The target is the thioredoxin domain of the uncharacterized Schizosaccharomyces pombe protein C3D6.13c.

Target sequence: MRISWVVAFITMVQTLVSGVPLTDNDLESEVSKGTWFIKYYLPSCGACKRLGPMWDNMVEKAKEQVEGSNFHFGEVDCSKELSSCANIRAVPTLYLYQNGEIVEEVPFGASTSEASLLDFVETHLN

Starting nanobody (VHH), numbered sequentially: QVQLQESGGGLVQPGGSLRLSCAASGFTFRKKFMYWVRQAPEKGLEWVSTISARGRSIYYKDSVKGRFTVSRDNAKNTLYLQMNSLKPEDAAQYYCATRLFSDIDSRYRGQGTQVTVSS

Predicted starting complex, target first:
Amino acid sequence: MRISWVVAFITMVQTLVSGVPLTDNDLESEVSKGTWFIKYYLPSCGACKRLGPMWDNMVEKAKEQVEGSNFHFGEVDCSKELSSCANIRAVPTLYLYQNGEIVEEVPFGASTSEASLLDFVETHLN
Amino acid sequence: QVQLQESGGGLVQPGGSLRLSCAASGFTFRKKFMYWVRQAPEKGLEWVSTISARGRSIYYKDSVKGRFTVSRDNAKNTLYLQMNSLKPEDAAQYYCATRLFSDIDSRYRGQGTQVTVSS
């Protein structure tokens, strides 16, 4: 599994890709189609660093669950993508988009785990 | 449209227990995170608890952790709050709530139910 689209088009290198890195140039157009579970983060944020491994493991394990569906995982680095994060008031922020609209927010806290993130994905697969 | 109706409040002595209920309609309850919030006189709205759509992730305000238990029955579209070891500082109007991220992002809550703790 996993993929690095940049590495894939340059070489036949296989890497574990946690989610599609989205930018100020493509976020709006990508989330306009299908369902997107998106993590907004800062690399320097302590809570974001704690979430990272949980998120990455969830994405890797969820690939079988989302296979054949229009359900995608994305990540936005708010230290780089200033326009995309203009309305993000805290990091990490986890949003579910359906056809360009936010439809749910998943809180990050003491009960958050790889399992709780997978459960959220399963609830919204259809 | 969206309707939330709380019930189960009342007067209890310190250390007592109450169970609140919230009947929901007008949205897909089983897919929504649900919230309990409360408001004491002359105070702002205070978050109490959050429960995920399937009930597998549960969050509490620190001051109620271990005393309050949130739960839901998705077949009955009903949210619950079991409140044990009640203290005078728990006295408030309690509301269940949800957010709908439609074209107009809005929060919904019911009329509330009053919890009074007398000593």

All structures here are computer models, and every effect on binding is predicted from them rather than measured.

## Step 1: positions 33 and 56

With F33→L in CDR1 and R56→Q in CDR2, the nanobody is predicted to bind far more weakly. In the starting design, which is the baseline, F33 lies against target E104, V106, P107 and F120, its backbone hydrogen-bonded to E104, while R56 forms a salt bridge with target D119. The variant cannot be placed reliably on the target. Loss of the ring, the charge or both could be responsible.

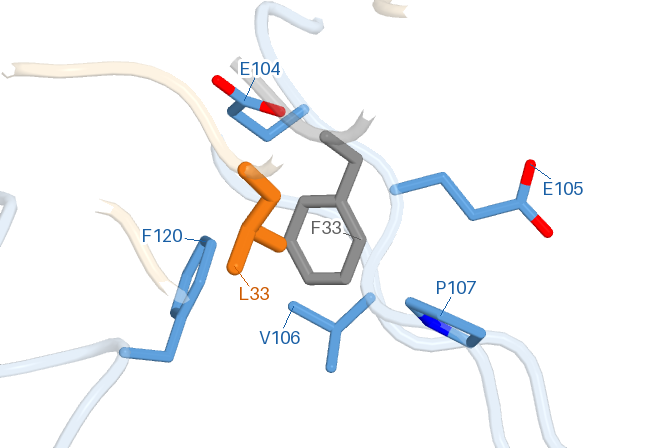
F33→L is shown with the old side chain in gray, the new one in orange, and target E104, E105, V106, P107 and F120 in blue. Each close-up shows one of several predicted models, with close polar atoms joined by dashes; the description keeps to bonds found in a majority of the models.

## Step 2: position 104

Predicted affinity rises with I104→P in CDR3, and this variant becomes the baseline. Neither isoleucine nor proline makes lasting contact with the target here, so contacts do not explain the result. Proline restricts the backbone and may steady the loop.

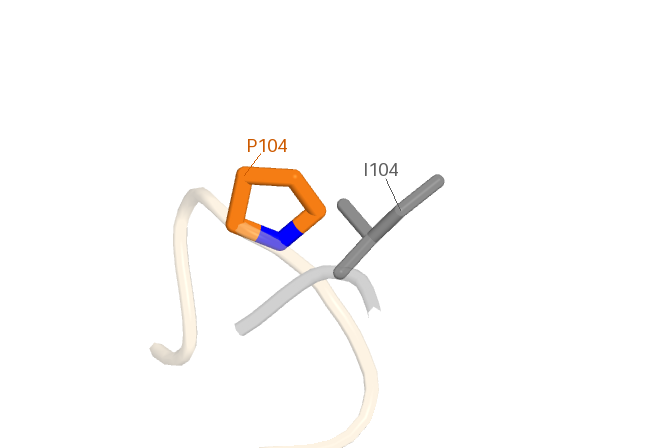
I104→P is shown, with no target residue near enough to draw.

## Step 3: positions 33 and 54

Combining F33→Y with R54→Y in CDR2 gives a large predicted loss, so the baseline stands. Binder R54 forms salt bridges with D119 and E122 on a target helix and hydrogen-bonds to its T123. Tyrosine cannot supply that charge, whereas at binder position 33 it keeps the ring and adds a hydroxyl. No dependable complex emerges, and the two effects are not separated.

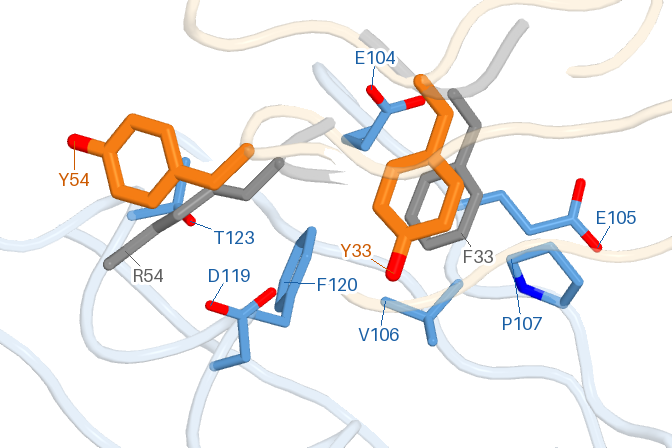
F33→Y and R54→Y appear with target E104, V106, P107, D119, F120 and T123.

## Step 4: positions 31 and 54

K31→H in CDR1 and R54→I are together predicted to weaken binding greatly, and both are dropped. In the baseline, K31 rests against target H124, and R54 pairs with the acidic target residues D119 and E122. Isoleucine is short and nonpolar, a plausible mismatch for them, but the variant's placement is uncertain and the histidine may also contribute.

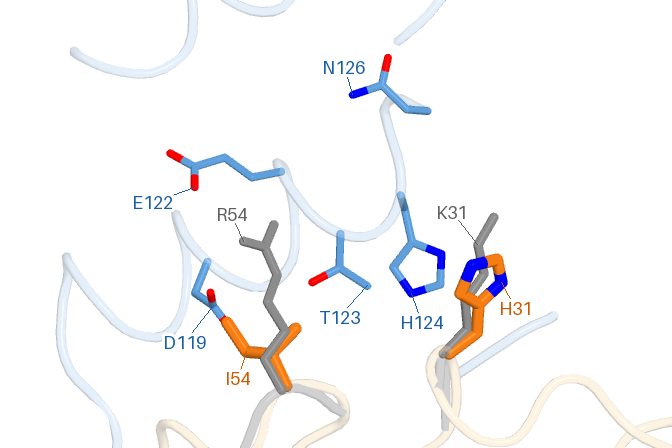
R54→I and K31→H are overlaid on the baseline pose beside target D119, E122, T123, H124 and N126.

## Step 5: position 101

With F101→P in CDR3, predicted affinity falls steeply, and the baseline is unchanged. Binder F101 covers I102, V103 and E104 on a target strand, whereas the variant has no well-defined binding mode. Proline probably leaves this patch bare, with no other ring in place to cover it.

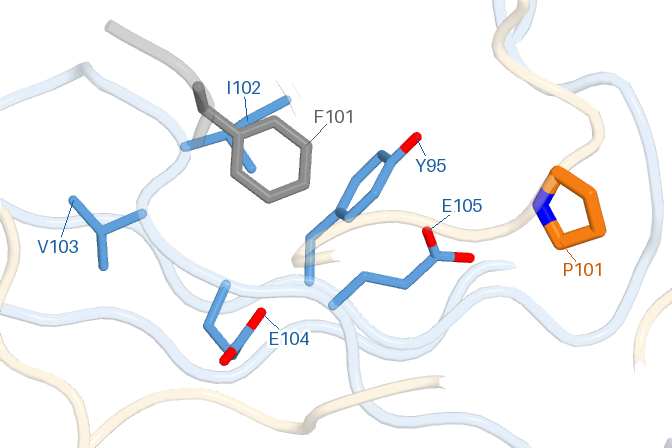
F101→P is overlaid on the baseline pose near target Y95 and I102 to E105.

## Step 6: positions 30 and 101

R30→H in CDR1 together with F101→R is predicted to be severely damaging and is not kept. Binder R30 only grazes target T123, while F101 lies along target I102 to E104. Exchanging that ring for a charged side chain seems the likelier cause, although the mutations are not isolated and the modelled complex is unreliable.

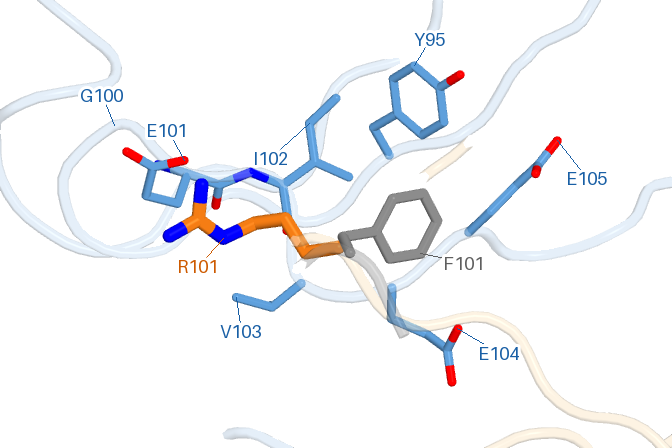
F101→R is superposed on the baseline pose with target Y95 and G100 to E105.

## Step 7: position 99

R99→F in CDR3 brings a predicted loss, so the baseline keeps arginine. The salt bridge from R99 to target E105 disappears, and the new ring settles on target I102, V103 and E104. Binder F101 already uses that patch and now loses its contact with E104, suggesting that the two rings compete for one surface.

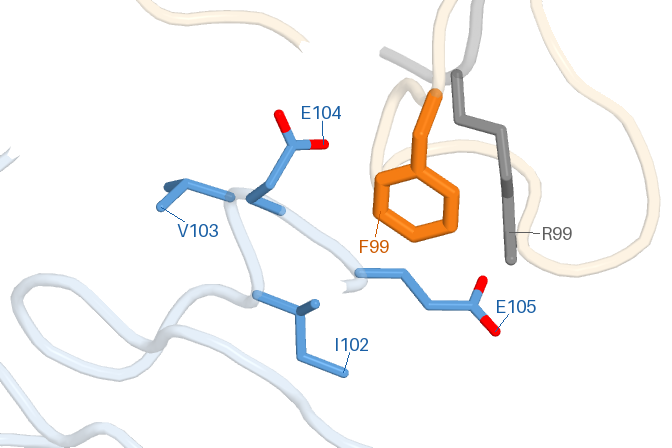
R99→F is shown beside target I102, V103, E104 and E105.

## Step 8: positions 59 and 101

The variant carrying Y59→Q in CDR2 and F101→V is predicted to bind much more weakly and is set aside. Binder Y59 lies against P107, G109 and S111 in a target loop and hydrogen-bonds to its T112, while F101 covers the target strand at I102 to E104. Removing both rings probably costs packing at both sites, though the variant's position is too uncertain to show this.

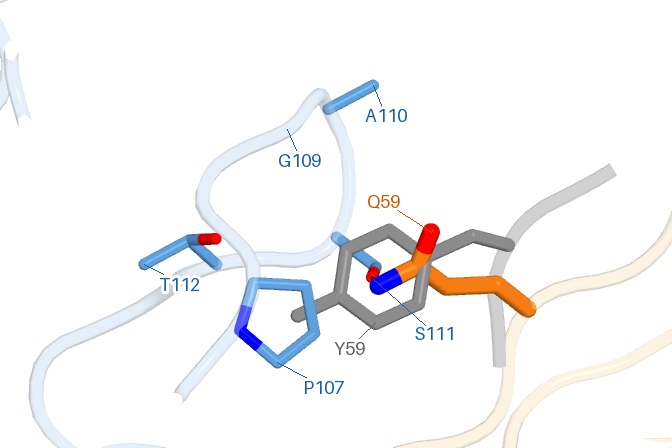
Y59→Q is shown with target P107, G109, A110, S111 and T112.

## Step 9: positions 30 and 59

R30→Y and Y59→S produce a large predicted loss, and neither is carried forward. The variant has no convincing bound arrangement. Serine retains a hydroxyl but is probably too short to reach target T112 or cover P107, G109 and S111 as tyrosine does. Binder R30 has only marginal contact with target T123, yet its replacement could also matter.

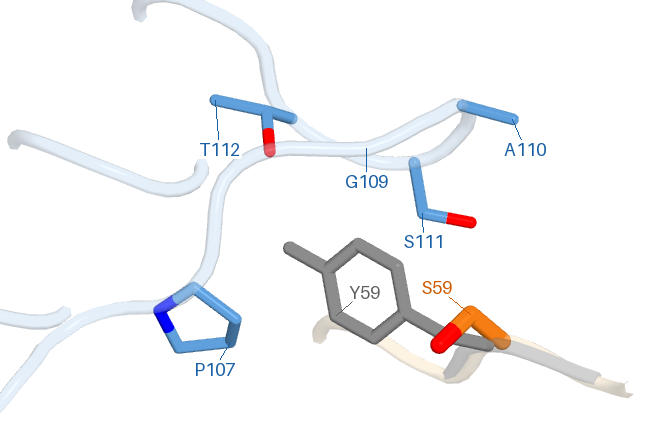
Y59→S is overlaid on the baseline pose next to target P107 and G109 to T112.

## Step 10: position 32

K32→R in CDR1 is predicted to weaken binding sharply, so lysine stays. Binder K32 lies against target E104 and forms a salt bridge with it. Arginine preserves the charge, yet the variant cannot be positioned with confidence. The site may need lysine's size and compact amino group as well as a positive charge.

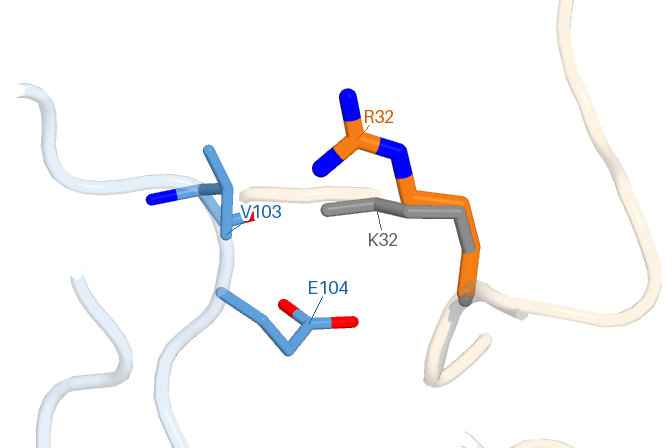
K32→R is superposed on the baseline pose beside target V103 and E104.

## Step 11: position 33

Predicted affinity falls a long way with F33→M, which is discarded. The baseline's ring sits among target E104, V106, P107 and F120, but no trustworthy contacts can be assigned to methionine. Hydrophobicity alone appears insufficient, perhaps because a flexible chain cannot reproduce the broad, flat face of a ring.

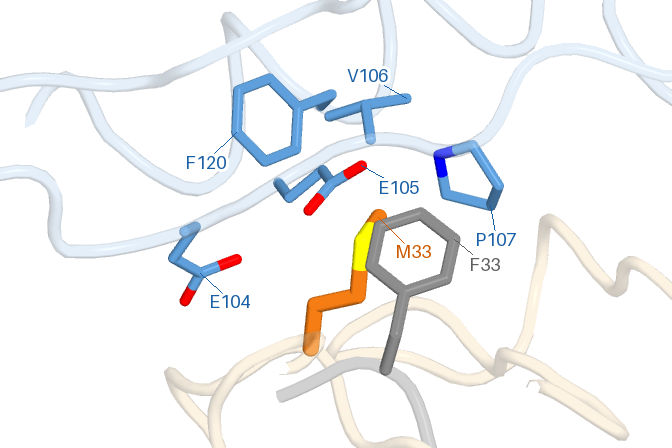
F33→M appears among target E104, E105, V106, P107 and F120.

## Step 12: positions 54 and 59

R54→Y paired with Y59→D is predicted to be highly damaging, and the baseline stands. The mutations remove the arginine that bridges target D119 and E122 and the ring that covers target P107, G109 and S111. They also shift the binder's charge in the negative direction opposite an acidic surface. Any of these could explain why no reliable complex is found.

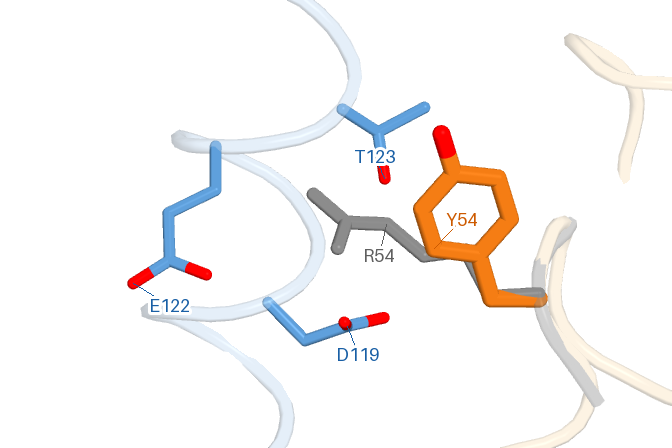
R54→Y is overlaid on the baseline pose with target D119, E122 and T123.

## Step 13: position 59

On its own, Y59→Q gives a large predicted loss and is not kept. The variant's placement is unresolved, as in step 8, so this substitution suffices without F101→V. Glutamine can form hydrogen bonds, but presumably cannot match tyrosine in both lying along the target loop and reaching T112.

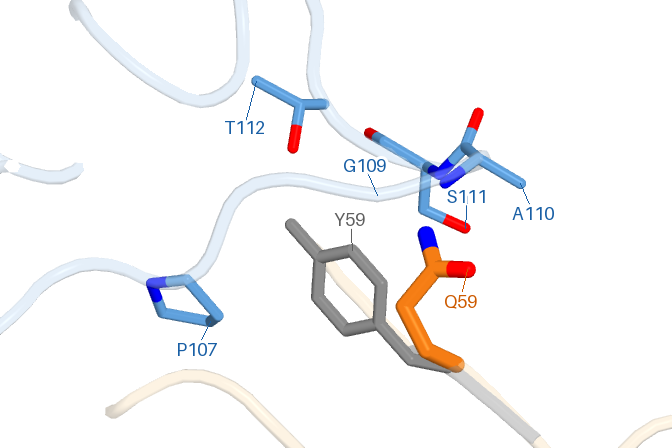
Y59→Q is superposed on the baseline pose near target P107 and G109 to T112.

## Step 14: position 33

With F33→K, the nanobody is predicted to bind far more weakly, and the baseline is retained. Although lysine might in principle pair with target E104, no clear binding mode results. It lacks a ring, like leucine and methionine, and its charge is probably ill suited to the nonpolar target residues V106, P107 and F120.

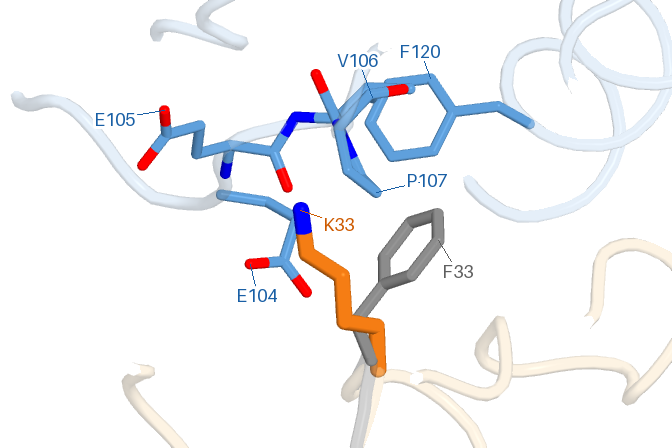
F33→K is overlaid on the baseline pose among target E104 to P107 and F120.

## Step 15: position 59

Y59→N is predicted to weaken binding greatly and is dropped. Tyrosine's contacts with target P107, G109, S111 and T112 give way to an uncertain interface. The result matches those of the glutamine, serine and aspartate variants, suggesting that a smaller polar group cannot replace the hydroxyl-bearing ring.

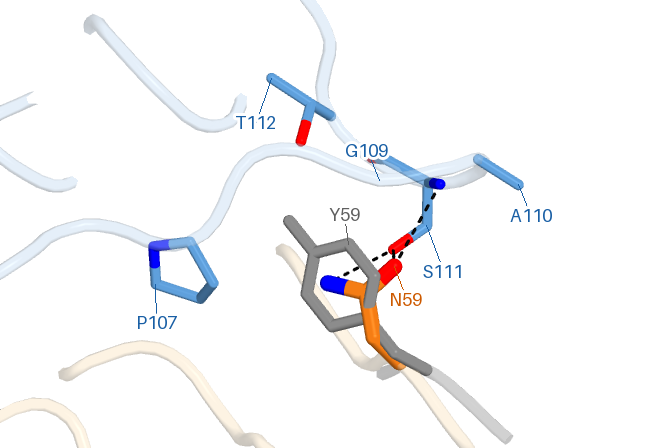
Y59→N is shown beside target P107, G109, A110, S111 and T112.

## Step 16: position 58

I58→T in CDR2 is predicted to strengthen binding and enters the baseline. Both residues hydrogen-bond to target S111 through the binder backbone, so the contacts offer no explanation. Threonine keeps isoleucine's β-branching and is more polar, which may suit a side chain that does not pack against the target.

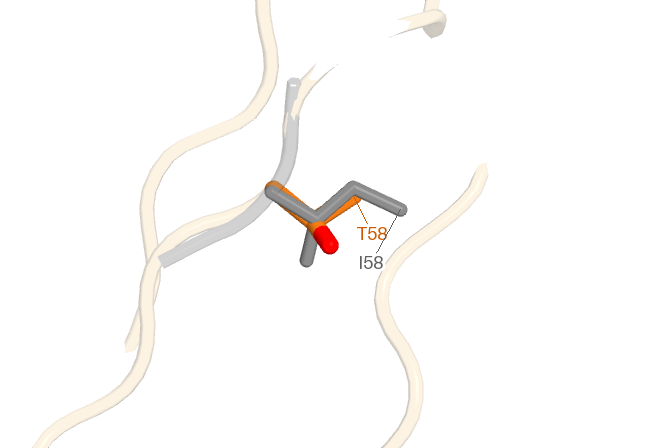
I58→T is shown, with no target residue close enough to appear.

## Step 17: positions 99 and 101

Together, R99→F and F101→P give a predicted gain, and both join the baseline. Binder F99 now spreads across target Y95, I102, V103, E104 and E105, while P101 only brushes I102. Binder R107 takes over the salt bridge to target E105 that R99 made, and binder K31 gains a backbone hydrogen bond to target H124.

Each mutation alone is predicted to be damaging (steps 5 and 7), so their effects depend on each other. A likely reading is that proline vacates the patch and F99 fills it, leaving one well-seated ring where the single mutants offer none or two.

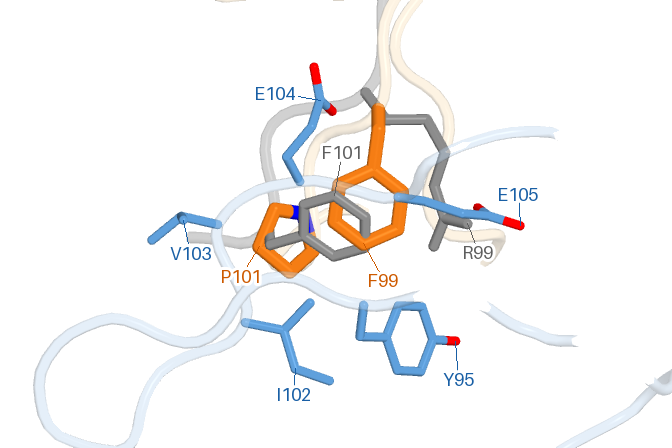
R99→F and F101→P appear with target Y95, I102, V103, E104 and E105.

## Step 18: positions 33 and 57

With F33→Y and S57→T in CDR2, the nanobody is predicted to bind more tightly, and both mutations are kept. Binder Y33 preserves the backbone hydrogen bond to target E104 and the packing against E104, V106, P107 and F120. Binder T57, larger by a methyl group, rests against target S111 and S116, which serine scarcely reaches.

That closer fit may help, but neither mutation is tested alone. Because tyrosine is accommodated at position 33 here, R54→Y becomes the likelier cause of the predicted loss in step 3, although the baselines differ.

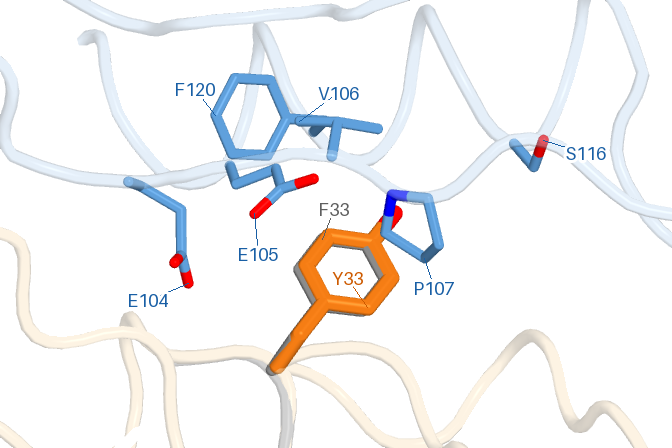
F33→Y is shown with target E104, E105, V106, P107, S116 and F120.

## The resulting design and the target's preferences

The best design is that of step 18, which carries F33→Y, S57→T, I58→T, R99→F, F101→P and I104→P. It is predicted to bind far more tightly than the starting nanobody, and its interface is modelled with confidence.

Final sequence: QVQLQESGGGLVQPGGSLRLSCAASGFTFRKKYMYWVRQAPEKGLEWVSTISARGRTTYYKDSVKGRFTVSRDNAKNTLYLQMNSLKPEDAAQYYCATFLPSDPDSRYRGQGTQVTVSS

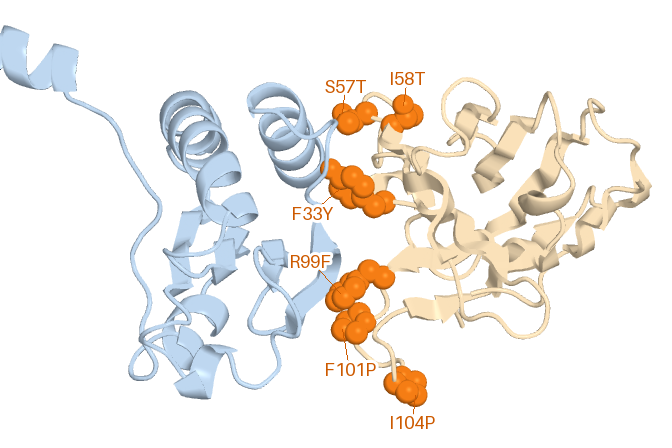
The whole final complex shows the target in pale blue and the binder in pale orange, with side chains that differ from the start as orange spheres.

The predictions favor aromatic side chains on three target surfaces. Binder position 33 takes phenylalanine or tyrosine against target V106, P107 and F120. Position 59 takes tyrosine along the target loop from P107 to T112. A single CDR3 phenylalanine covers the target strand from I102 to E105, best supplied by F99 with proline at 101.

Around these rings, the favored design meets acidic target residues with positive charges: K32 with target E104, R54 with target D119 and E122, R56 with target D119, and R107 with target E105. Lysine specifically is preferred at 32. The case for R54 and R56 rests on contacts and double mutants, and that for R107 on contacts alone. Backbone hydrogen bonds from binder positions 31, 33 and 58 complete the interface. Threonine at 58 and proline at 104 are predicted to be advantageous without adding contacts, and threonine at 57 is favored alongside Y33.

The predictions argue against nonaromatic residues at binder positions 33 and 59, arginine at 32 and, less certainly, neutral residues at 54 and 56. They also disfavor leaving the target strand without a ring or crowding it with two, so positions 99 and 101 are best varied together.